# A minibinder against a Planctomycetota ferritin/DPS domain protein

The target is a ferritin/DPS domain-containing protein from Planctomycetota.

Target sequence: MEDVCELLNDLLVIENRSLPMYLASARPWSGPEGAAAQAELSKIAVDQRRIVDILGGLIVSRGGMVDMGEFPMEFTDLHDLSVSFVLPQIIRRQRSDIVNIQRIAEQLSSDVACRSIAEEALGSAKGHLELLEELASARTVA

Starting binder, 68 residues: MKLVYEFIFVFDADIKISDIFEEIEEFILELKEELGNLIEGNLKPTVYLEKDENGQPKYVFTIEYYDN

This is the structural model for those sequences.
Amino acid sequence: MEDVCELLNDLLVIENRSLPMYLASARPWSGPEGAAAQAELSKIAVDQRRIVDILGGLIVSRGGMVDMGEFPMEFTDLHDLSVSFVLPQIIRRQRSDIVNIQRIAEQLSSDVACRSIAEEALGSAKGHLELLEELASARTVA
Amino acid sequence: MKLVYEFIFVFDADIKISDIFEEIEEFILELKEELGNLIEGNLKPTVYLEKDENGQPKYVFTIEYYDN
Repeated sequence: MEDVCELLNDLLVIENRSLPMYLASARPWSGPEGAAAQAELSKIAVDQRRIVDILGGLIVSRGGMVDMGEFPMEFTDLHDLSVSFVLPQIIRRQRSDIVNIQRIAEQLSSDVACRSIAEEALGSAKGHLELLEELASARTVA
Repeated sequence: MKLVYEFIFVFDADIKISDIFEEIEEFILELKEELGNLIEGNLKPTVYLEKDENGQPKYVFTIEYYDN
């Protein structure tokens, strides 16, 4: 497989198999105090799905195979917990994802279209992190 | 590592890849409920583009399960 398609697949797996994507799909039961966090996760998932579609299109247009990523078995213990309880782990993983997305974007410097989508994913992930941190700050008063 | 199961799905290429992923995820979850321990952790889903007999683009999705 080409180097570019491998990088695009690494990015696609980050977007498709992130904790927000999992929790939005699993639709955990939340009380009123979890509703704002769950709504934010749903918005994050919409943004990430759009990026997955663009990445998949780029990969297939270059003759590559799209890798959906392995099902995240480590997250299955989390969807029975309240979104408020797992919010610190969501933020921690988002920070890690941002580092990995930035690394991928830097490696795509010679391909304008692929670099552009990686930079969009990076900016989106940073915006999502800010919103998640605001939610976590409101919840840690006690 | 031995291939134990192979599932192949074909979609019209006008469908969004994220929608394919949602349908396949539901299938994988149902498969895990039916097969239990046989499929834990070793699924390798991939999708690529091919043309059918009439030259029409199709997304081909494969799920391979490897023992080990």

Every structure and effect on binding described here comes from prediction, with nothing measured.

The binder presents helix 1 and the edge of strand 2. On the helix, Ile17 rests on target Gly56, Ser18 hydrogen-bonds to target Asp53, and Phe21 lies among target Leu12, Asn16, Val52 and Met68. Glu22 and Glu25 form salt bridges with target Arg49 and Arg17, respectively. On the strand, Val47 pairs backbones with target Val66, flanked by Pro45 against target Met68 and Leu49 against target Val60.

Each trial mutates the parent, the best design so far. Residues belong to the binder unless marked as the target's.

## The helix face and strand edge

Trial 1 makes Ser18Pro and Phe21Tyr, and the predicted call is worse. The variant has no reliable docking. Proline removes the hydroxyl and backbone NH available to target Asp53, while tyrosine brings a hydroxyl into a mostly greasy patch. Either could be responsible.

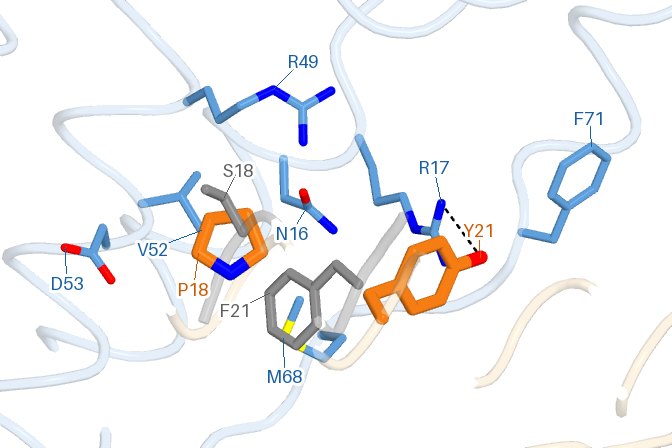
Ser18Pro and Phe21Tyr near target Arg49, Val52, Asp53 and Met68, with old side chains gray, new ones orange and target residues blue. Dashes in these pictures mark polar contacts in a single prediction; the discussion ignores those that don't recur across predictions.

In trial 2, the Lys16His, Thr46Phe and Leu49Asp variant is predicted to bind about as tightly as the parent. His16, in the loop before the helix, adds a hydrogen bond to target Asp53. Phe46 finds no lasting partner, Asp49 gives up target Val60, and Val47 loses its backbone pairing. Gains and losses may cancel, and the parent stays.

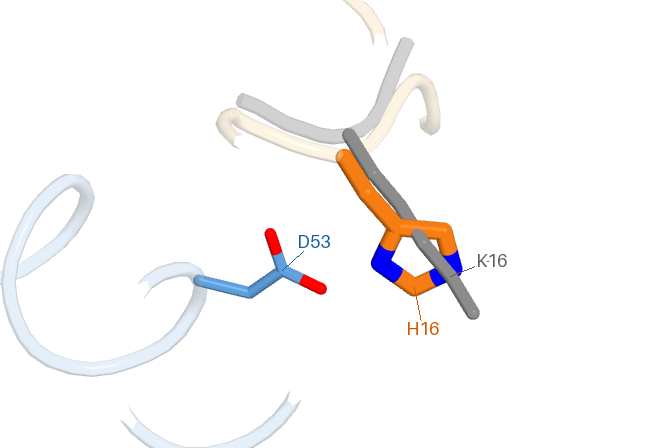
Lys16His beside target Asp53.

Binding under trial 3's Pro45Gly, Tyr48Arg and Glu64Gln is predicted to be greatly improved. Where proline leaned on target Met68, Gly45 forms a backbone hydrogen bond with it. Glycine has the NH that proline lacks, so extended strand pairing is a plausible cause, though it is not isolated. Arg48 touches target Met65 as tyrosine did, and position 64 on strand 3 stays off the interface. All three carry forward.

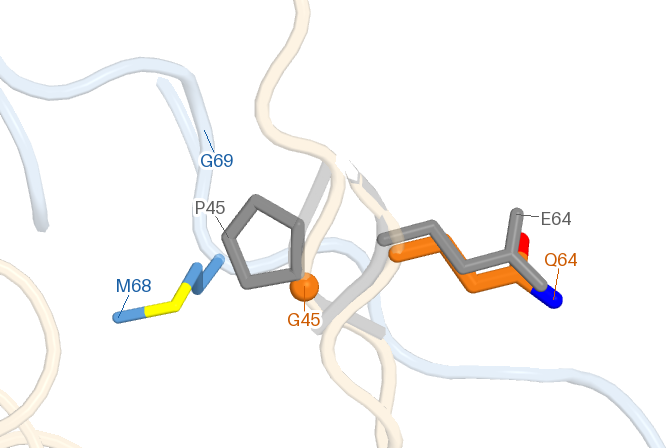
Pro45Gly and Glu64Gln, with target Met68 and Gly69.

Trial 4 combines Lys16Phe, Phe21Leu and Leu49Gly, and the predicted call is much worse. No dependable complex emerges. Lys16 lay against target Asp53, an unlikely partner for phenylalanine, and the other mutations shrink the side chains covering target Val52, Met68 and Val60.

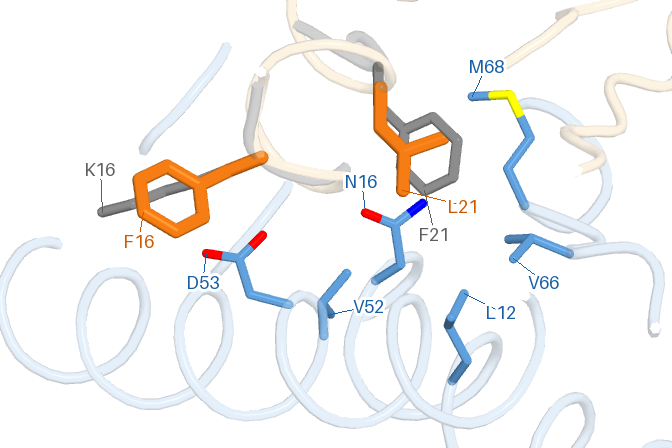
Lys16Phe and Phe21Leu near target Asn16, Val52, Asp53 and Met68.

Trial 5's Val47Ala and Leu49Phe variant is expected to bind far less tightly than the parent. Its placement is uncertain too. Alanine can still pair backbones, but it favors strands less and offers target Val66 less surface. Phenylalanine may also crowd target Val60.

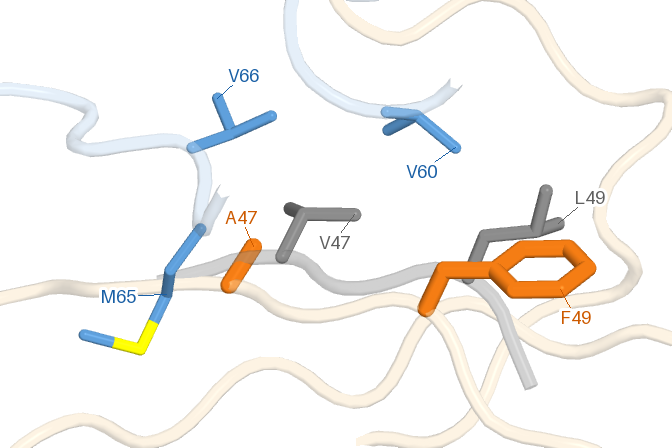
Val47Ala and Leu49Phe by target Val60, Met65 and Val66.

## The start of helix 1 and its hydrophobic face

Binding under trial 6's Ile17Thr and Arg48Asn is predicted to be severely impaired. In the parent, Ile17 covers target Gly56 and Val66, and its backbone bonds to target Asp53. Thr17 keeps target Gly56 and picks up target Val52, but loses the other two contacts. Asn48 still touches target Met65.

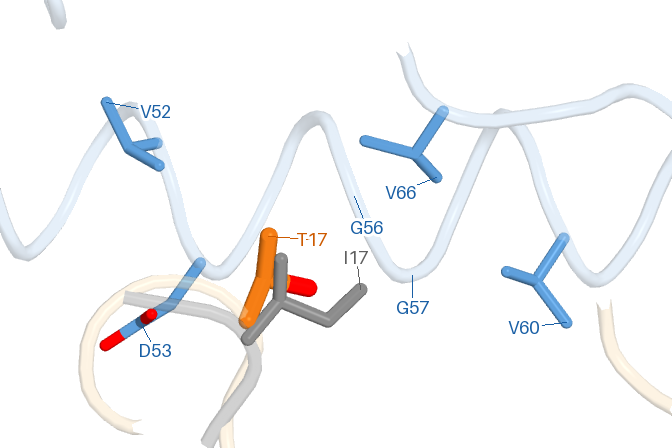
Ile17Thr among target Val52, Asp53, Gly56 and Val66.

Trial 7 pairs Ile17Thr with Leu29Ile, and the predicted call is much worse. Neither residue at 29, farther along the helix, holds a target contact. This time Thr17 keeps the bond to target Asp53, yet again loses target Val66. The two trials suggest that threonine is too small and polar for this spot.

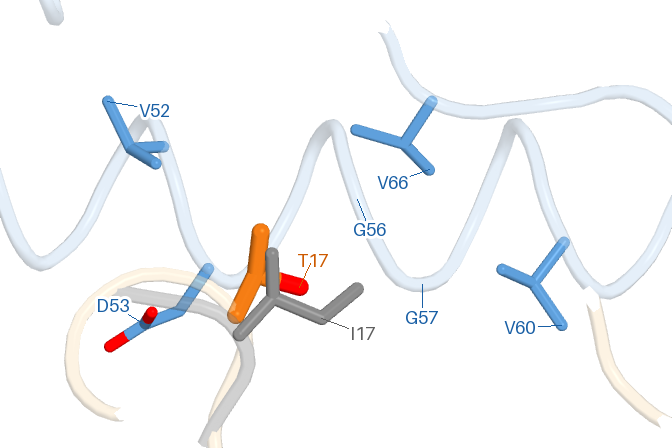
Ile17Thr facing target Asp53, Gly56 and Val66.

The Lys16Asn, Ile17Trp and Leu29Trp variant of trial 8 is predicted to bind much more weakly than the parent. It finds no convincing position on the target. Tryptophan may overfill the space above target Gly56, but the lost charge beside target Asp53 and the added bulk at 29 cloud that reading.

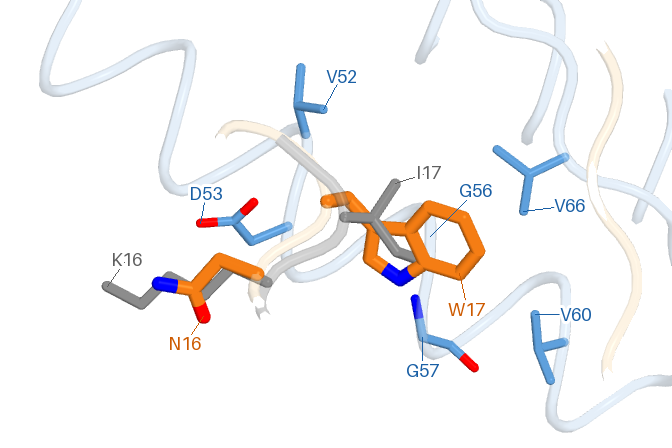
Lys16Asn and Ile17Trp near target Asp53, Gly56 and Val60.

With Phe21Ile and Leu29Met in trial 9, modelled binding is impaired. Ile21 retains target Met68 but no longer reaches target Asn16 or Val52, and Leu49 leaves target Val60. Met29 gains target Phe71, which apparently does not make up for the missing ring.

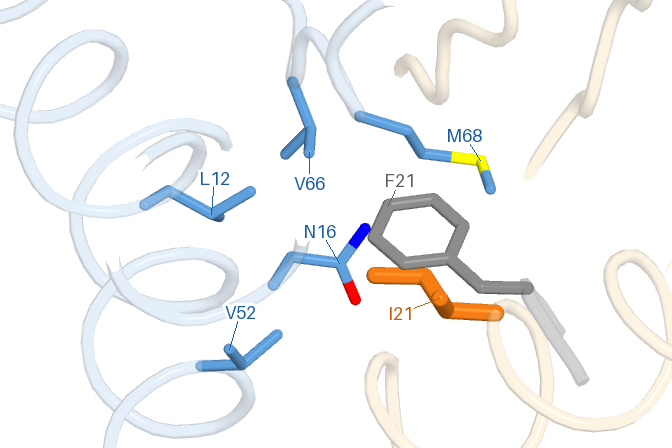
Phe21Ile with target Asn16, Val52 and Met68.

## Strand 2 and the target's loop

Trial 10 introduces Lys2Glu, Glu30Lys and Gly45Asp, and the predicted call is much worse. The docking becomes unreliable. Only Gly45 had a steady contact, its backbone bond to target Met68. Aspartate could be unwelcome near target Asp67, but the charge reversals on strand 1 and helix 1 may also disturb the binder.

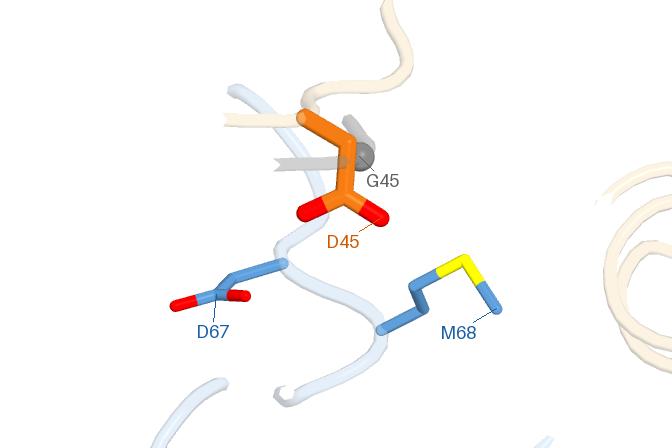
Gly45Asp beside target Asp67 and Met68.

Trial 11's Asp19Leu, Leu29Ile and Arg48Pro variant is expected to bind less tightly than the parent. Leu19 forfeits the parent's salt bridge from the helix to target Arg49, and Ile29 makes no lasting contact. Pro48 still meets target Met65, but Gly45 and Phe61 both lose target Met68, perhaps because proline distorts the strand.

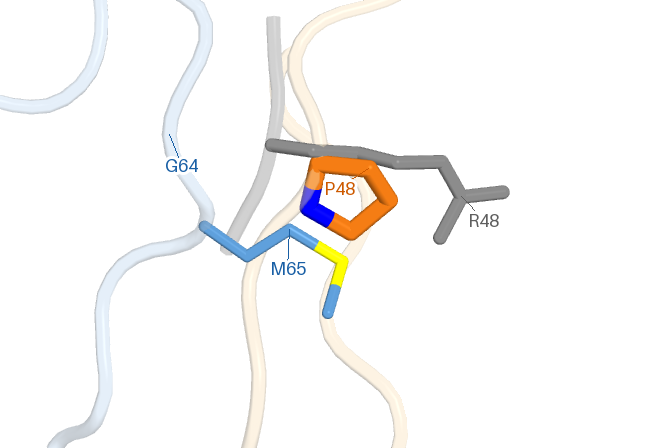
Arg48Pro next to target Gly64 and Met65.

## Along helix 1

Under trial 12's Ile24Gly and Tyr66Phe, predicted binding is greatly improved. Neither position, on helix 1 and strand 3 respectively, has a steady target contact in the parent. Gly24 only grazes target Met68, Phe66 stays clear, and Phe21 loses target Asn16. The contacts do not explain the gain. Both mutations carry forward.

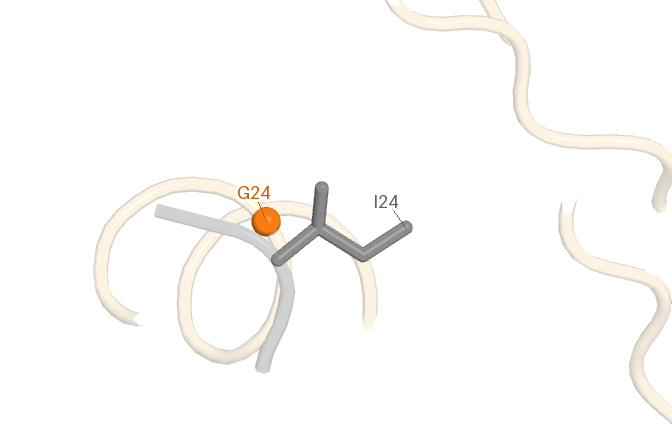
Ile24Gly, with no target residue near enough to draw.

Trial 13 makes Ile17Phe and Glu25Asp, and the predicted call is better. Phe17 keeps isoleucine's contacts and adds packing against target Asp53 and Val60. Target Gly56 has no side chain, so it plausibly leaves room for a flat ring. Asp25 preserves the salt bridge to target Arg17 while trading target Met68 for target Phe71, which Leu29 now also meets. Both mutations join the parent, with their shares of the gain unknown.

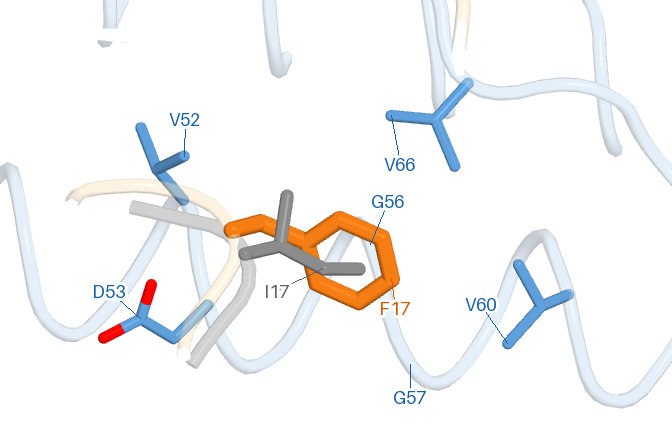
Ile17Phe over target Asp53, Gly56, Val60 and Val66.

The Phe17Met, Asp25Met and Leu29Met variant of trial 14 is predicted to bind more weakly than the parent. Met17 gives up the packing on target Asp53 and Val60, though its backbone bond survives. Met25 and Met29 both touch target Phe71, but the salt bridge to target Arg17 is gone. Either loss could matter.

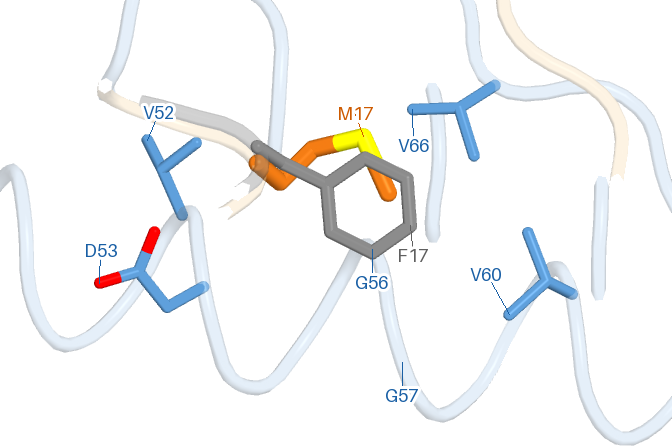
Phe17Met near target Asp53, Gly56 and Val60.

## The surface around target Met68

Binding under trial 15's Phe21Leu and Asn37Ser is expected to be impaired. Phe21 spans target Val52, Val66 and Met68, whereas leucine reaches only the last. Loop position 37 is off the interface before and after, so the lost ring is the likelier cause.

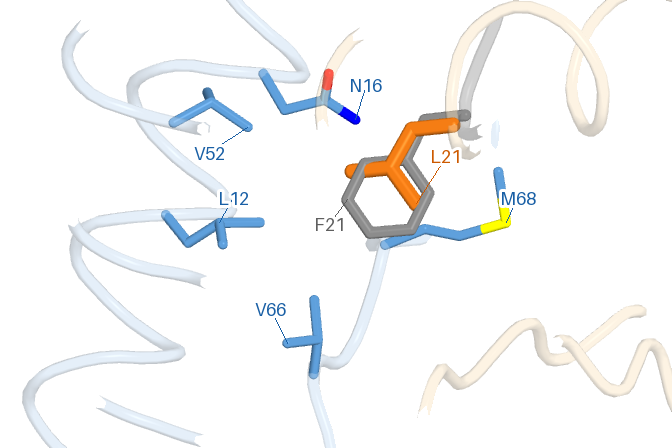
Phe21Leu among target Val52, Val66 and Met68.

Trial 16 combines Gly45Asp and Thr46Trp, and the predicted call is worse. Asp45 keeps the backbone bond to target Met68, adds another to target Gly69, and forms a salt bridge with target Arg17. Trp46 lies on target Met65 as threonine did, while Phe61 loses target Met68. The contacts do not readily explain the decline, but they show that Asp45 need not prevent docking in the model.

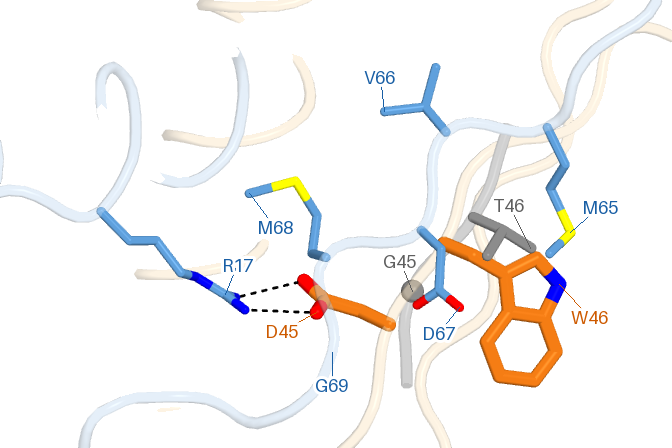
Gly45Asp and Thr46Trp with target Arg17, Met65, Met68 and Gly69.

## The whole interface

The best design comes from trial 13 and carries Ile17Phe, Ile24Gly, Glu25Asp, Pro45Gly, Tyr48Arg, Glu64Gln and Tyr66Phe. It is predicted to bind far better than the start, with a confidently modelled interface.

Final sequence: MKLVYEFIFVFDADIKFSDIFEEGDEFILELKEELGNLIEGNLKGTVRLEKDENGQPKYVFTIQYFDN

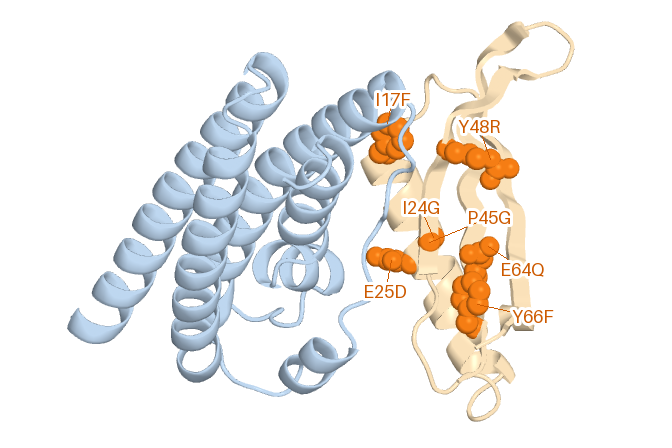
The final complex, with the target pale blue, the binder pale orange and side chains that differ from the start as orange spheres.

The predictions favor two phenylalanines on helix 1: Phe17 over target Gly56, Val60 and Val66, and Phe21 across target Val52, Val66 and Met68. Around them, they favor Ser18 hydrogen-bonding to target Asp53, an acid at 25 for target Arg17, and hydrophobic residues at 28 and 29 for target Met68 and Phe71. Gly24 and Phe66 are worth keeping together, although their role is unexplained.

Along strand 2, they favor backbone pairing from Gly45 to target Met68 and from Val47 to target Val66. On strand 3, Tyr59 covers target Val60 alongside Leu49, and Phe61 covers target Met68.

They disfavor designs with threonine, methionine or tryptophan at 17, tyrosine, leucine or isoleucine at 21, aspartate at 45, or proline at 18 or 48. Each of these appears alongside other mutations, so the firmest warnings are the repeated ones: avoid threonine at 17 and avoid losing the ring at 21.